The site on the DRBM domain-containing protein from Gelatoporiaceae posed a mixed chemical problem. An exposed β-strand edge offered backbone hydrogen bonds, but it lay among acidic, basic and nonpolar side chains, all of which a binder had to accommodate within a small area. No binding was measured; every structure and effect described here was computed.

Target sequence: MSTDDGVVALNNLLQQRNELHLLVWEDKPSGPRHDTIWTSRCRLQGEVIGEGQGGQKQKARNMAAKEAVKALTNLENH

Starting minibinder (89 residues): DSDVEIFRFELDLTDDYDDDDEEGFTVSFAVPVPNGGPSREEILDAVYDAMARAAASIESREEAQALRASTPKQAERIADEIQRALRAQ

The predicted pose of the binder on its target:
Amino acid sequence: MSTDDGVVALNNLLQQRNELHLLVWEDKPSGPRHDTIWTSRCRLQGEVIGEGQGGQKQKARNMAAKEAVKALTNLENH
Amino acid sequence: DSDVEIFRFELDLTDDYDDDDEEGFTVSFAVPVPNGGPSREEILDAVYDAMARAAASIESREEAQALRASTPKQAERIADEIQRALRAQ
């Protein structure tokens, strides 16, 4: 599923920019154990470039990564 | 082109003092390691630098301090893993 591969897209984009080593993920669970909501943030040199939530860490990261790719692609187009 | 090989590590950070079920967090960061057979000290320096950068990027002061406090022990373990991975190449 290409749209579910947001983290892969972000990694590829950052690798092309030689910035993959600057990427930091922070994932934090919240809520009760049987209904946990994960919030994931990806940061580039300390700047949050994407944030996402999901019932699974992977889904939260995927959403955050899609946001980050969109933000980075927007800057390149300008 | 690339003068480094990038390794990525994930750490789960929780308060380890009490047996309380306190919420933790996960940090994922990259360690760029020089190509060309780096010494253990070069690897360890790269790990320390990467962990310091990760800590500086964390919004929560308490979480950043937890990562910094764990760094000496975790950096030795991560350096061992990198050495093992490089030796297997």

In the starting model, the binder's second strand paired with the target backbone at W25 and D27, flanked by salt bridges from its first strand, a loop and its second helix. Each mutant was made from, and compared with, the best design up to that point, called the template.

The first mutant carried T26D. Binder T26, in the second strand, paired with the backbone of target D27 and packed against that residue. The predicted complex appeared far less stable than the template's. No reliable pose emerged, plausibly because the new carboxylate would have faced that of target D27.

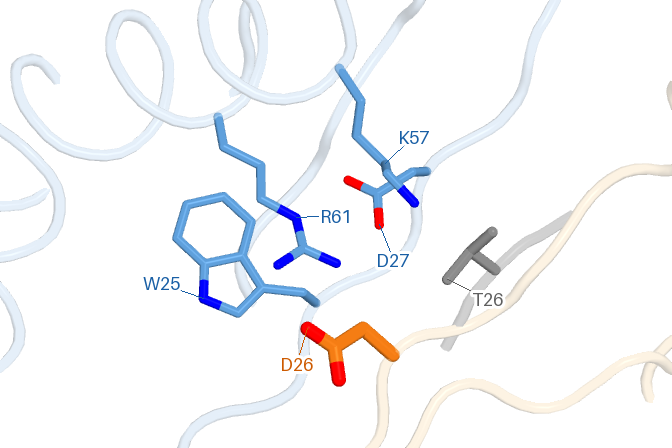
T26D, laid onto the template's pose, with target W25, D27, K57 and R61; in the close-ups the old side chain is gray, the new one orange and target residues blue. Only one of the repeated predictions is pictured each time, with dashes for its possible hydrogen bonds; the text counts only contacts that most of the models share.

V27I altered the next residue of the strand, which only grazed target V24 and W25. Predicted affinity was essentially unchanged. The isoleucine packed against target V24, but this small nonpolar addition apparently counted for little, and the template kept valine.

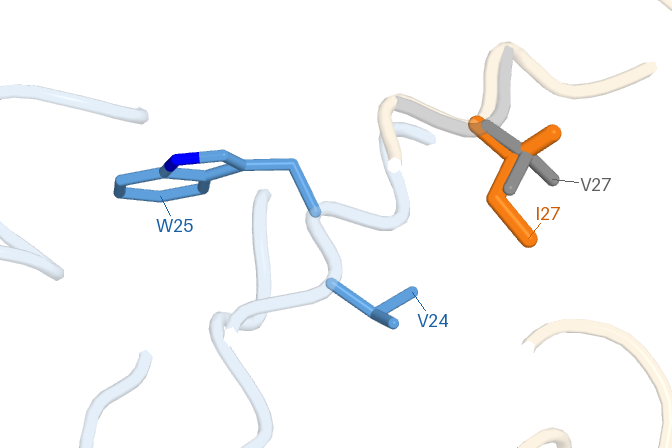
V27I with target V24 and W25.

E10D shortened a first-strand glutamate that formed salt bridges with target K57 and R61 while lying near the like-charged target D27. Under this change, modelled affinity held roughly steady, and the glutamate was retained. The aspartate still paired with target R61 but no longer met K57 or D27, so a lost attraction may have been offset by a lost repulsion.

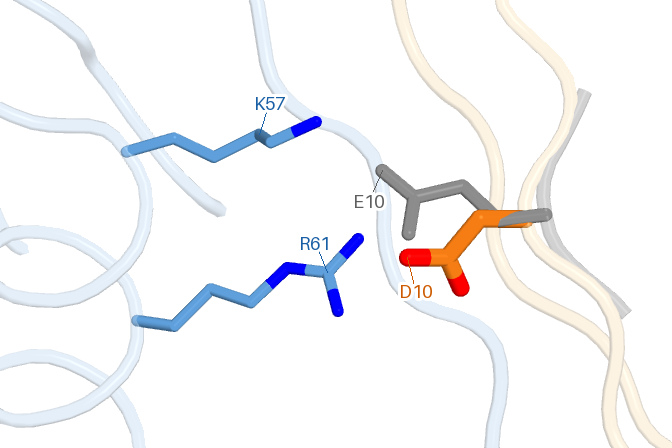
E10D with target K57 and R61.

E63K reversed a charge in the second helix, where the glutamate bridged to target K28 and sat close to target E26. Predicted affinity was compromised. The lysine found no lasting partner, although binder F25 now packed on target E26 and K28. The bridge to K28 was probably worth more than relief from the neighbouring acid.

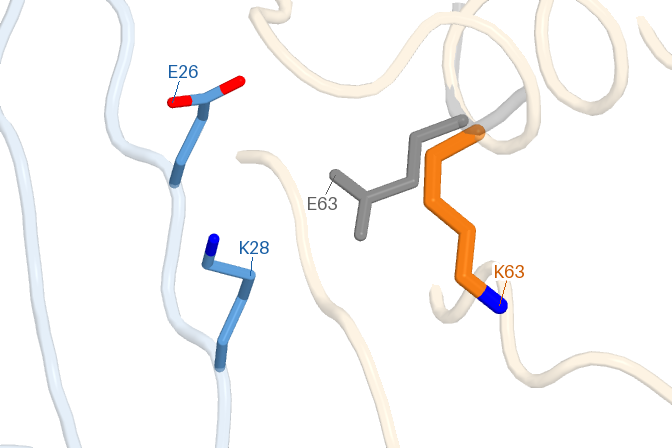
E63K with target E26 and K28.

V27Y placed an aromatic ring where the binder's valine lightly brushed target V24 and W25. This mutant was expected to bind less avidly than the template, and it could not be placed on the target with confidence. Since isoleucine had been tolerated, the position seemed to suit a compact, β-branched side chain better than a large ring.

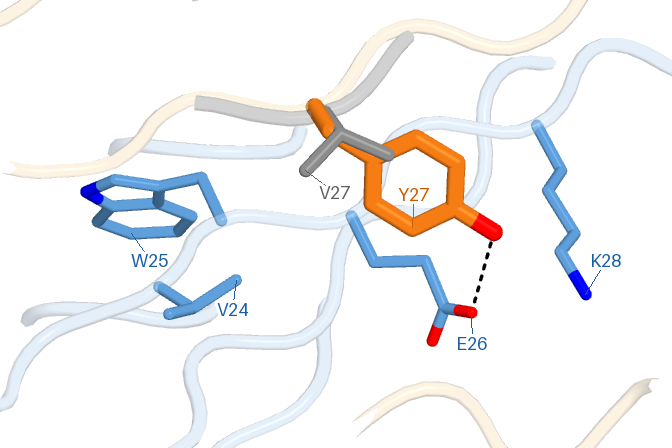
V27Y with target V24, W25, E26 and K28.

E59R replaced a loop glutamate of the binder that formed a salt bridge with target R43. The modelled complex appeared less stable than that of the template. The new arginine remained near target R43, which suggested that an attraction had been turned into a repulsion.

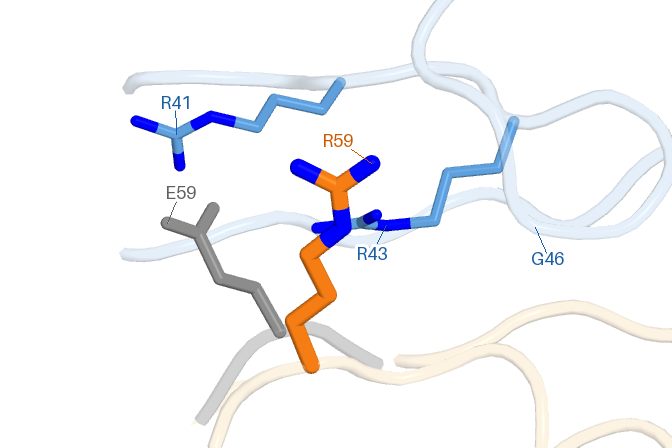
E59R with target R41, R43 and G46.

A54D introduced an acid into the first helix, where the alanine made only marginal contact with target V24. Predicted affinity was greatly reduced, and no dependable binding mode was found. A carboxylate beside a valine would shed water without gaining a partner, and aspartate is also a poorer helix former than alanine; either effect could have contributed.

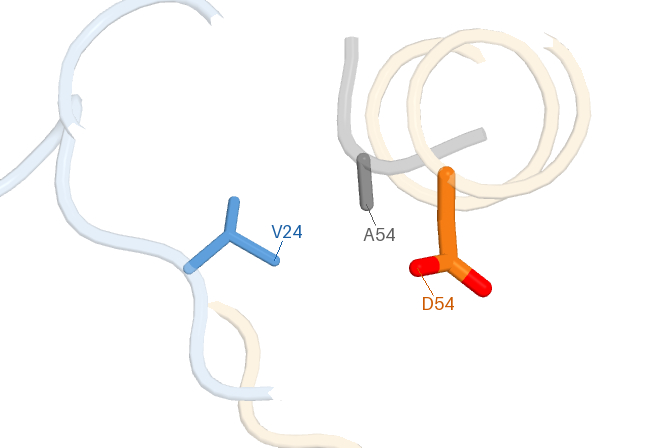
A54D, laid onto the template's pose, with target V24.

The next mutant combined E10Y, A30M and E63Y. In the template, binder E10 bridged to target K57 and R61, A30 in the second strand rested on target H21, and E63 bridged to target K28. Computed affinity went down sharply, and the pose became uncertain. Removing the acids from their basic partners was a likely cause, but the effect could not be apportioned among the changes.

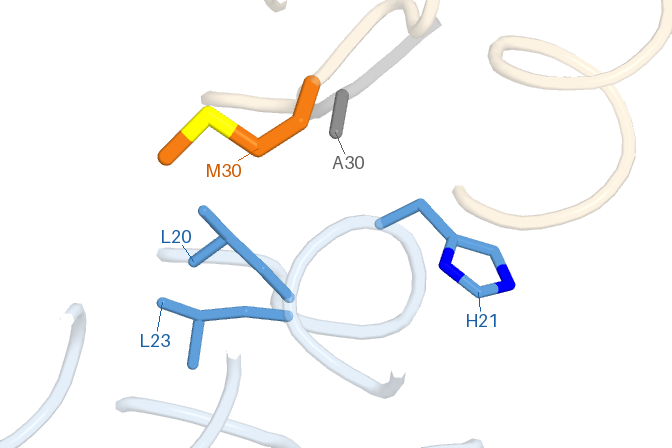
A30M, from the triple mutant, with target L20, H21 and L23.

E10K substituted a base for the binder glutamate that engaged target K57 and R61 near target D27. Predicted affinity was severely compromised, with no well-defined complex. The lysine would have confronted a positively charged patch. Taken with the tolerance of aspartate, this implied that negative charge mattered more here than side-chain length.

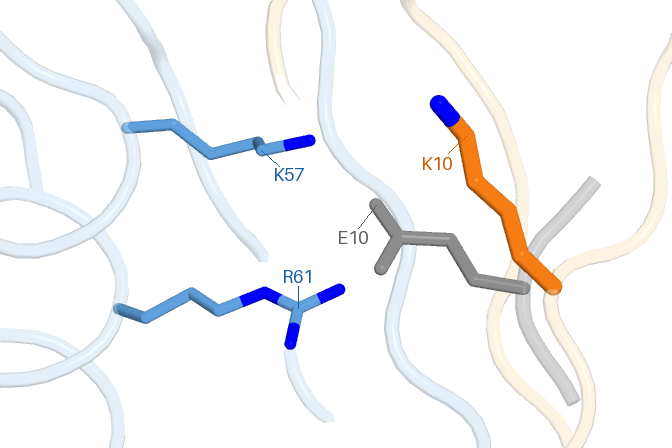
E10K with target K57 and R61.

T26V exchanged a hydroxyl for a methyl on the binder residue that paired with and leaned against target D27. The mutant was predicted to bind far more avidly than the template, and it became the new template. Valine preserved the backbone pairing and packed against target W38 and K57. Elsewhere, binder T14 settled on target P29, binder E23 on target P29 and S30, and binder E10 no longer lay close to target D27. Valine keeps the strand-favouring shape of threonine, and its nonpolar surface probably suited the tryptophan ring and the hydrocarbon stem of the lysine, where the charged aspartate had been a poor fit.

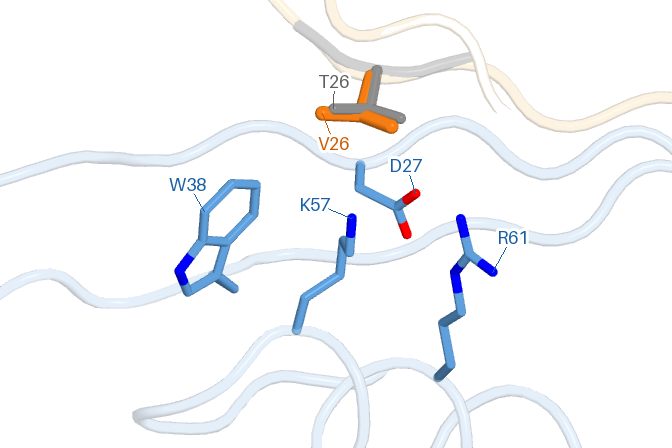
T26V with target D27, W38, K57 and R61.

E22L changed a binder loop residue that had no persistent contact with the target. The predicted complex appeared more stable than the template's, and the change was carried forward alongside T26V. The leucine packed on target P29 and W38, while binder E23 lost its hold on target P29 and S30, and binder P32 left target H21. The gain most likely came from covering the proline and tryptophan rings, which extended the nonpolar contact made by binder V26.

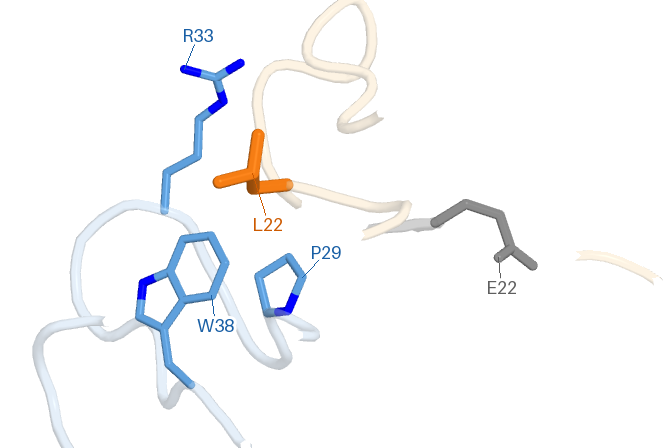
E22L, with the previous binder laid onto the new pose, and target P29, R33 and W38.

D16N, V26Y and A54M were then introduced together. Binder D16, in a loop, held target R33 through a salt bridge and a backbone hydrogen bond; V26 paired with target D27 and packed on D27 and W38; and A54 skimmed target V24. Modelled affinity was greatly reduced. The tyrosine kept the valine's contacts and the methionine packed on target V24, but the asparagine scarcely reached target R33. Loss of that ionic anchor was one possible explanation, though strain from the larger side chains could not be excluded.

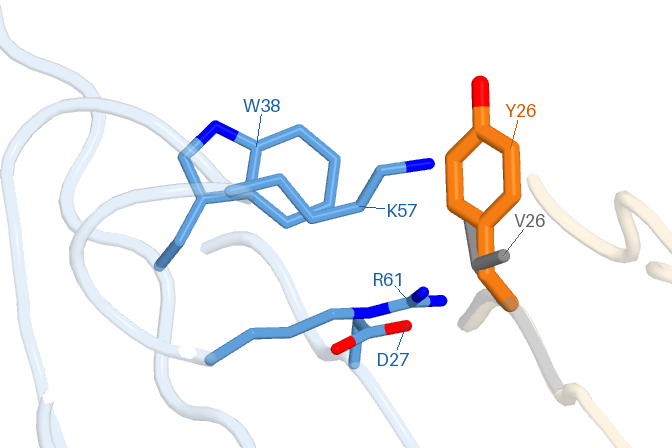
V26Y, from the triple mutant, with target D27, W38, K57 and R61.

E63W put a bulky ring in place of the helical glutamate that bridged to and packed on target K28, near target E26. Under this change, predicted affinity dropped steeply. The tryptophan made no stable contact with the target. As with lysine at this position, the salt bridge was given up without a replacement, which again pointed to a preference for an acid.

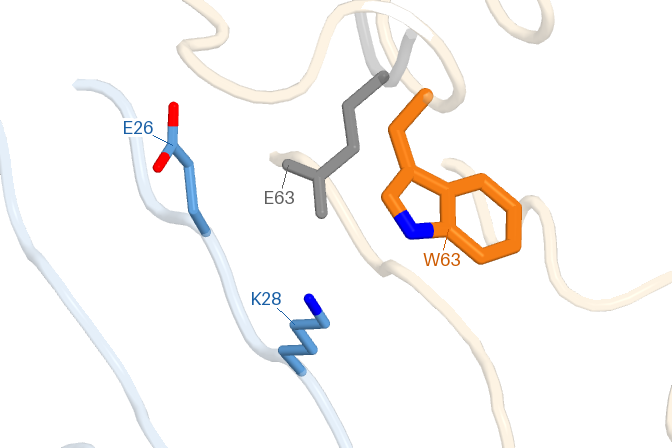
E63W with target E26 and K28.

T14K replaced the binder loop threonine that packed on target P29. Computed affinity was compromised. The lysine did not engage the target steadily, and binder R8 lost its hydrogen bond to the backbone of target L20, although binder P32 returned to target H21. A long, flexible, charged side chain was presumably less suited than threonine to resting against the proline.

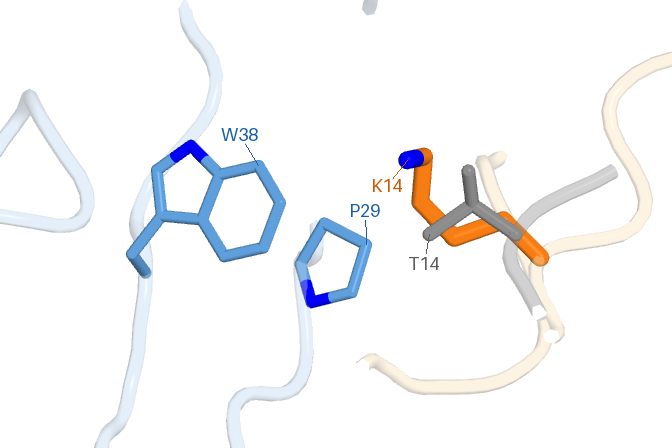
T14K with target P29 and W38.

G24R added a side chain to the loop just before the second strand, where the glycine made glancing contact with target D27, K28 and P29. This mutant was expected to bind much less avidly than the template. The arginine only grazed target K28 and P29, and binder F25 gained packing on target K28. These contacts did not explain so large a loss; the loop may have needed a backbone conformation that glycine adopts most easily.

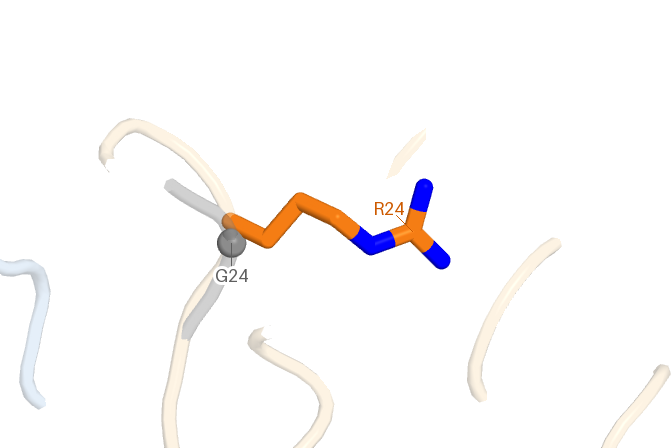
G24R, with no target residue close enough to be drawn.

Another mutant combined E23L, G24E and V26D. Binder E23 lay lightly against target P29, G24 skirted target D27, K28 and P29, and V26 paired with target D27 while packing on D27 and W38. The predicted complex appeared far less stable than the template's, and no trustworthy pose was obtained. The result agreed with the earlier effects of aspartate at binder position 26 and of replacing G24, although no single change could be blamed.

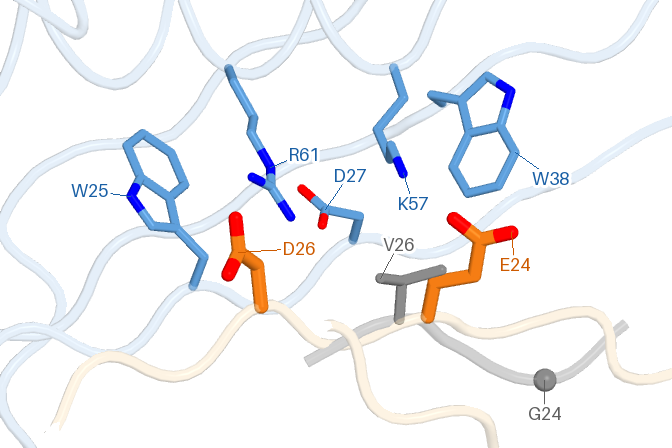
V26D and G24E, laid onto the template's pose, with target W25, D27, W38, K57 and R61.

D1N, S28G and A30N were likewise made together. The binder's N-terminal D1 had no regular target contact, S28 paired with the backbone of target W25 and packed on that residue, and A30 sat against target H21. Predicted affinity improved, and this mutant became the template. Binder N1 formed a backbone hydrogen bond with target N18, G28 kept the strand pairing without the packing, and N30 packed on target L20 and hydrogen-bonded to its backbone. Binder I6, P32 and A54 gained packing on target L20, H21 and V24, respectively, while binder R8 gave up its contacts with target L20 and L23. This end of the interface seemed to have settled into a better fit, but the contribution of each change remained unresolved.

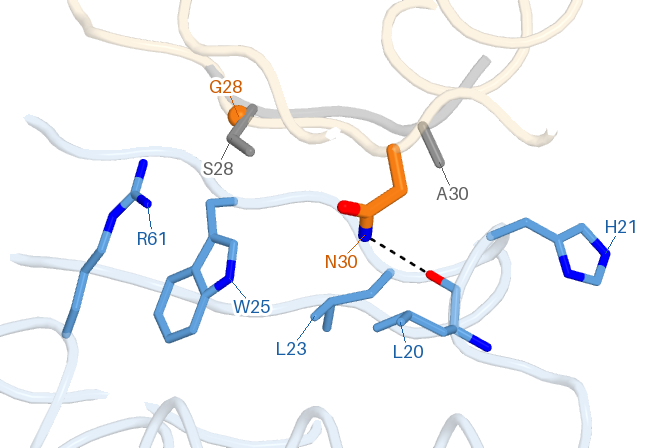
S28G and A30N with target L20, H21, L23, W25 and R61.

V26K placed a base at the strand position where valine paired with target D27 and packed on target D27, W38 and K57. Modelled affinity went down. The lysine kept the backbone pairing and the packing on W38 and K57, but binder T14 lost target P29, L22 lost target W38, S57 lost target V24, and E10 again lay near target D27. Its hydrocarbon stem may have partly stood in for valine, while its length and charge unsettled the surrounding contacts.

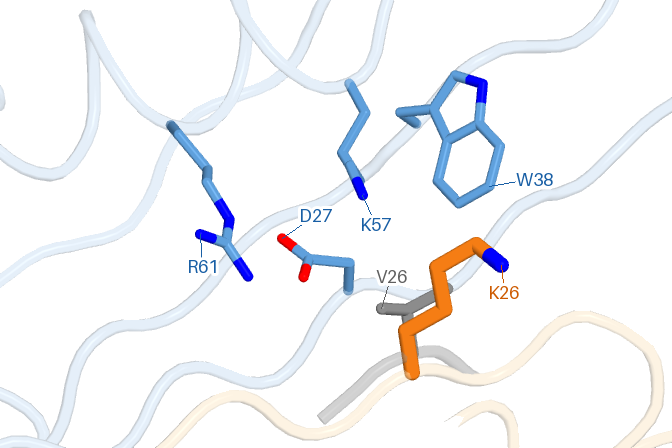
V26K with target D27, W38, K57 and R61.

The best design overall therefore carried D1N, E22L, T26V, S28G and A30N. It was predicted to bind far better than the starting design, and its interface was modelled with confidence.

Final sequence: NSDVEIFRFELDLTDDYDDDDLEGFVVGFNVPVPNGGPSREEILDAVYDAMARAAASIESREEAQALRASTPKQAERIADEIQRALRAQ

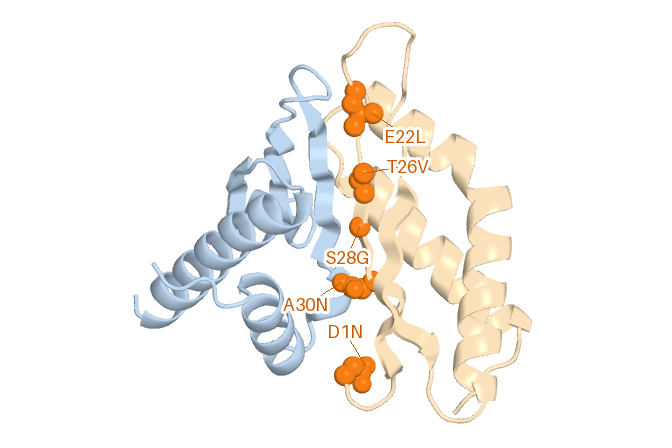
The whole final complex, with the target pale blue, the binder pale orange and the side chains that differ from the start as orange spheres.

The predictions favoured a binder whose strand paired, through positions 26 and 28, with the backbone of target D27 and W25. Beside that strand, they favoured nonpolar cover for target W38 and P29, supplied by valine at binder position 26 and leucine at 22, with T14 also resting on the proline. Around this core they favoured acids facing the target's bases: glutamate or aspartate at 10 for target R61, glutamate at 59 for target R43, glutamate at 63 for target K28 and, less certainly, aspartate at 16 for target R33. Binder N1, G28 and N30 were supported only as a set. The changes to avoid were a charge at binder position 26, especially a negative one, reversal of the acids at 10, 59 and 63, a large ring at 27 or 63, lysine at 14, aspartate at 54, and arginine in place of the glycine at 24.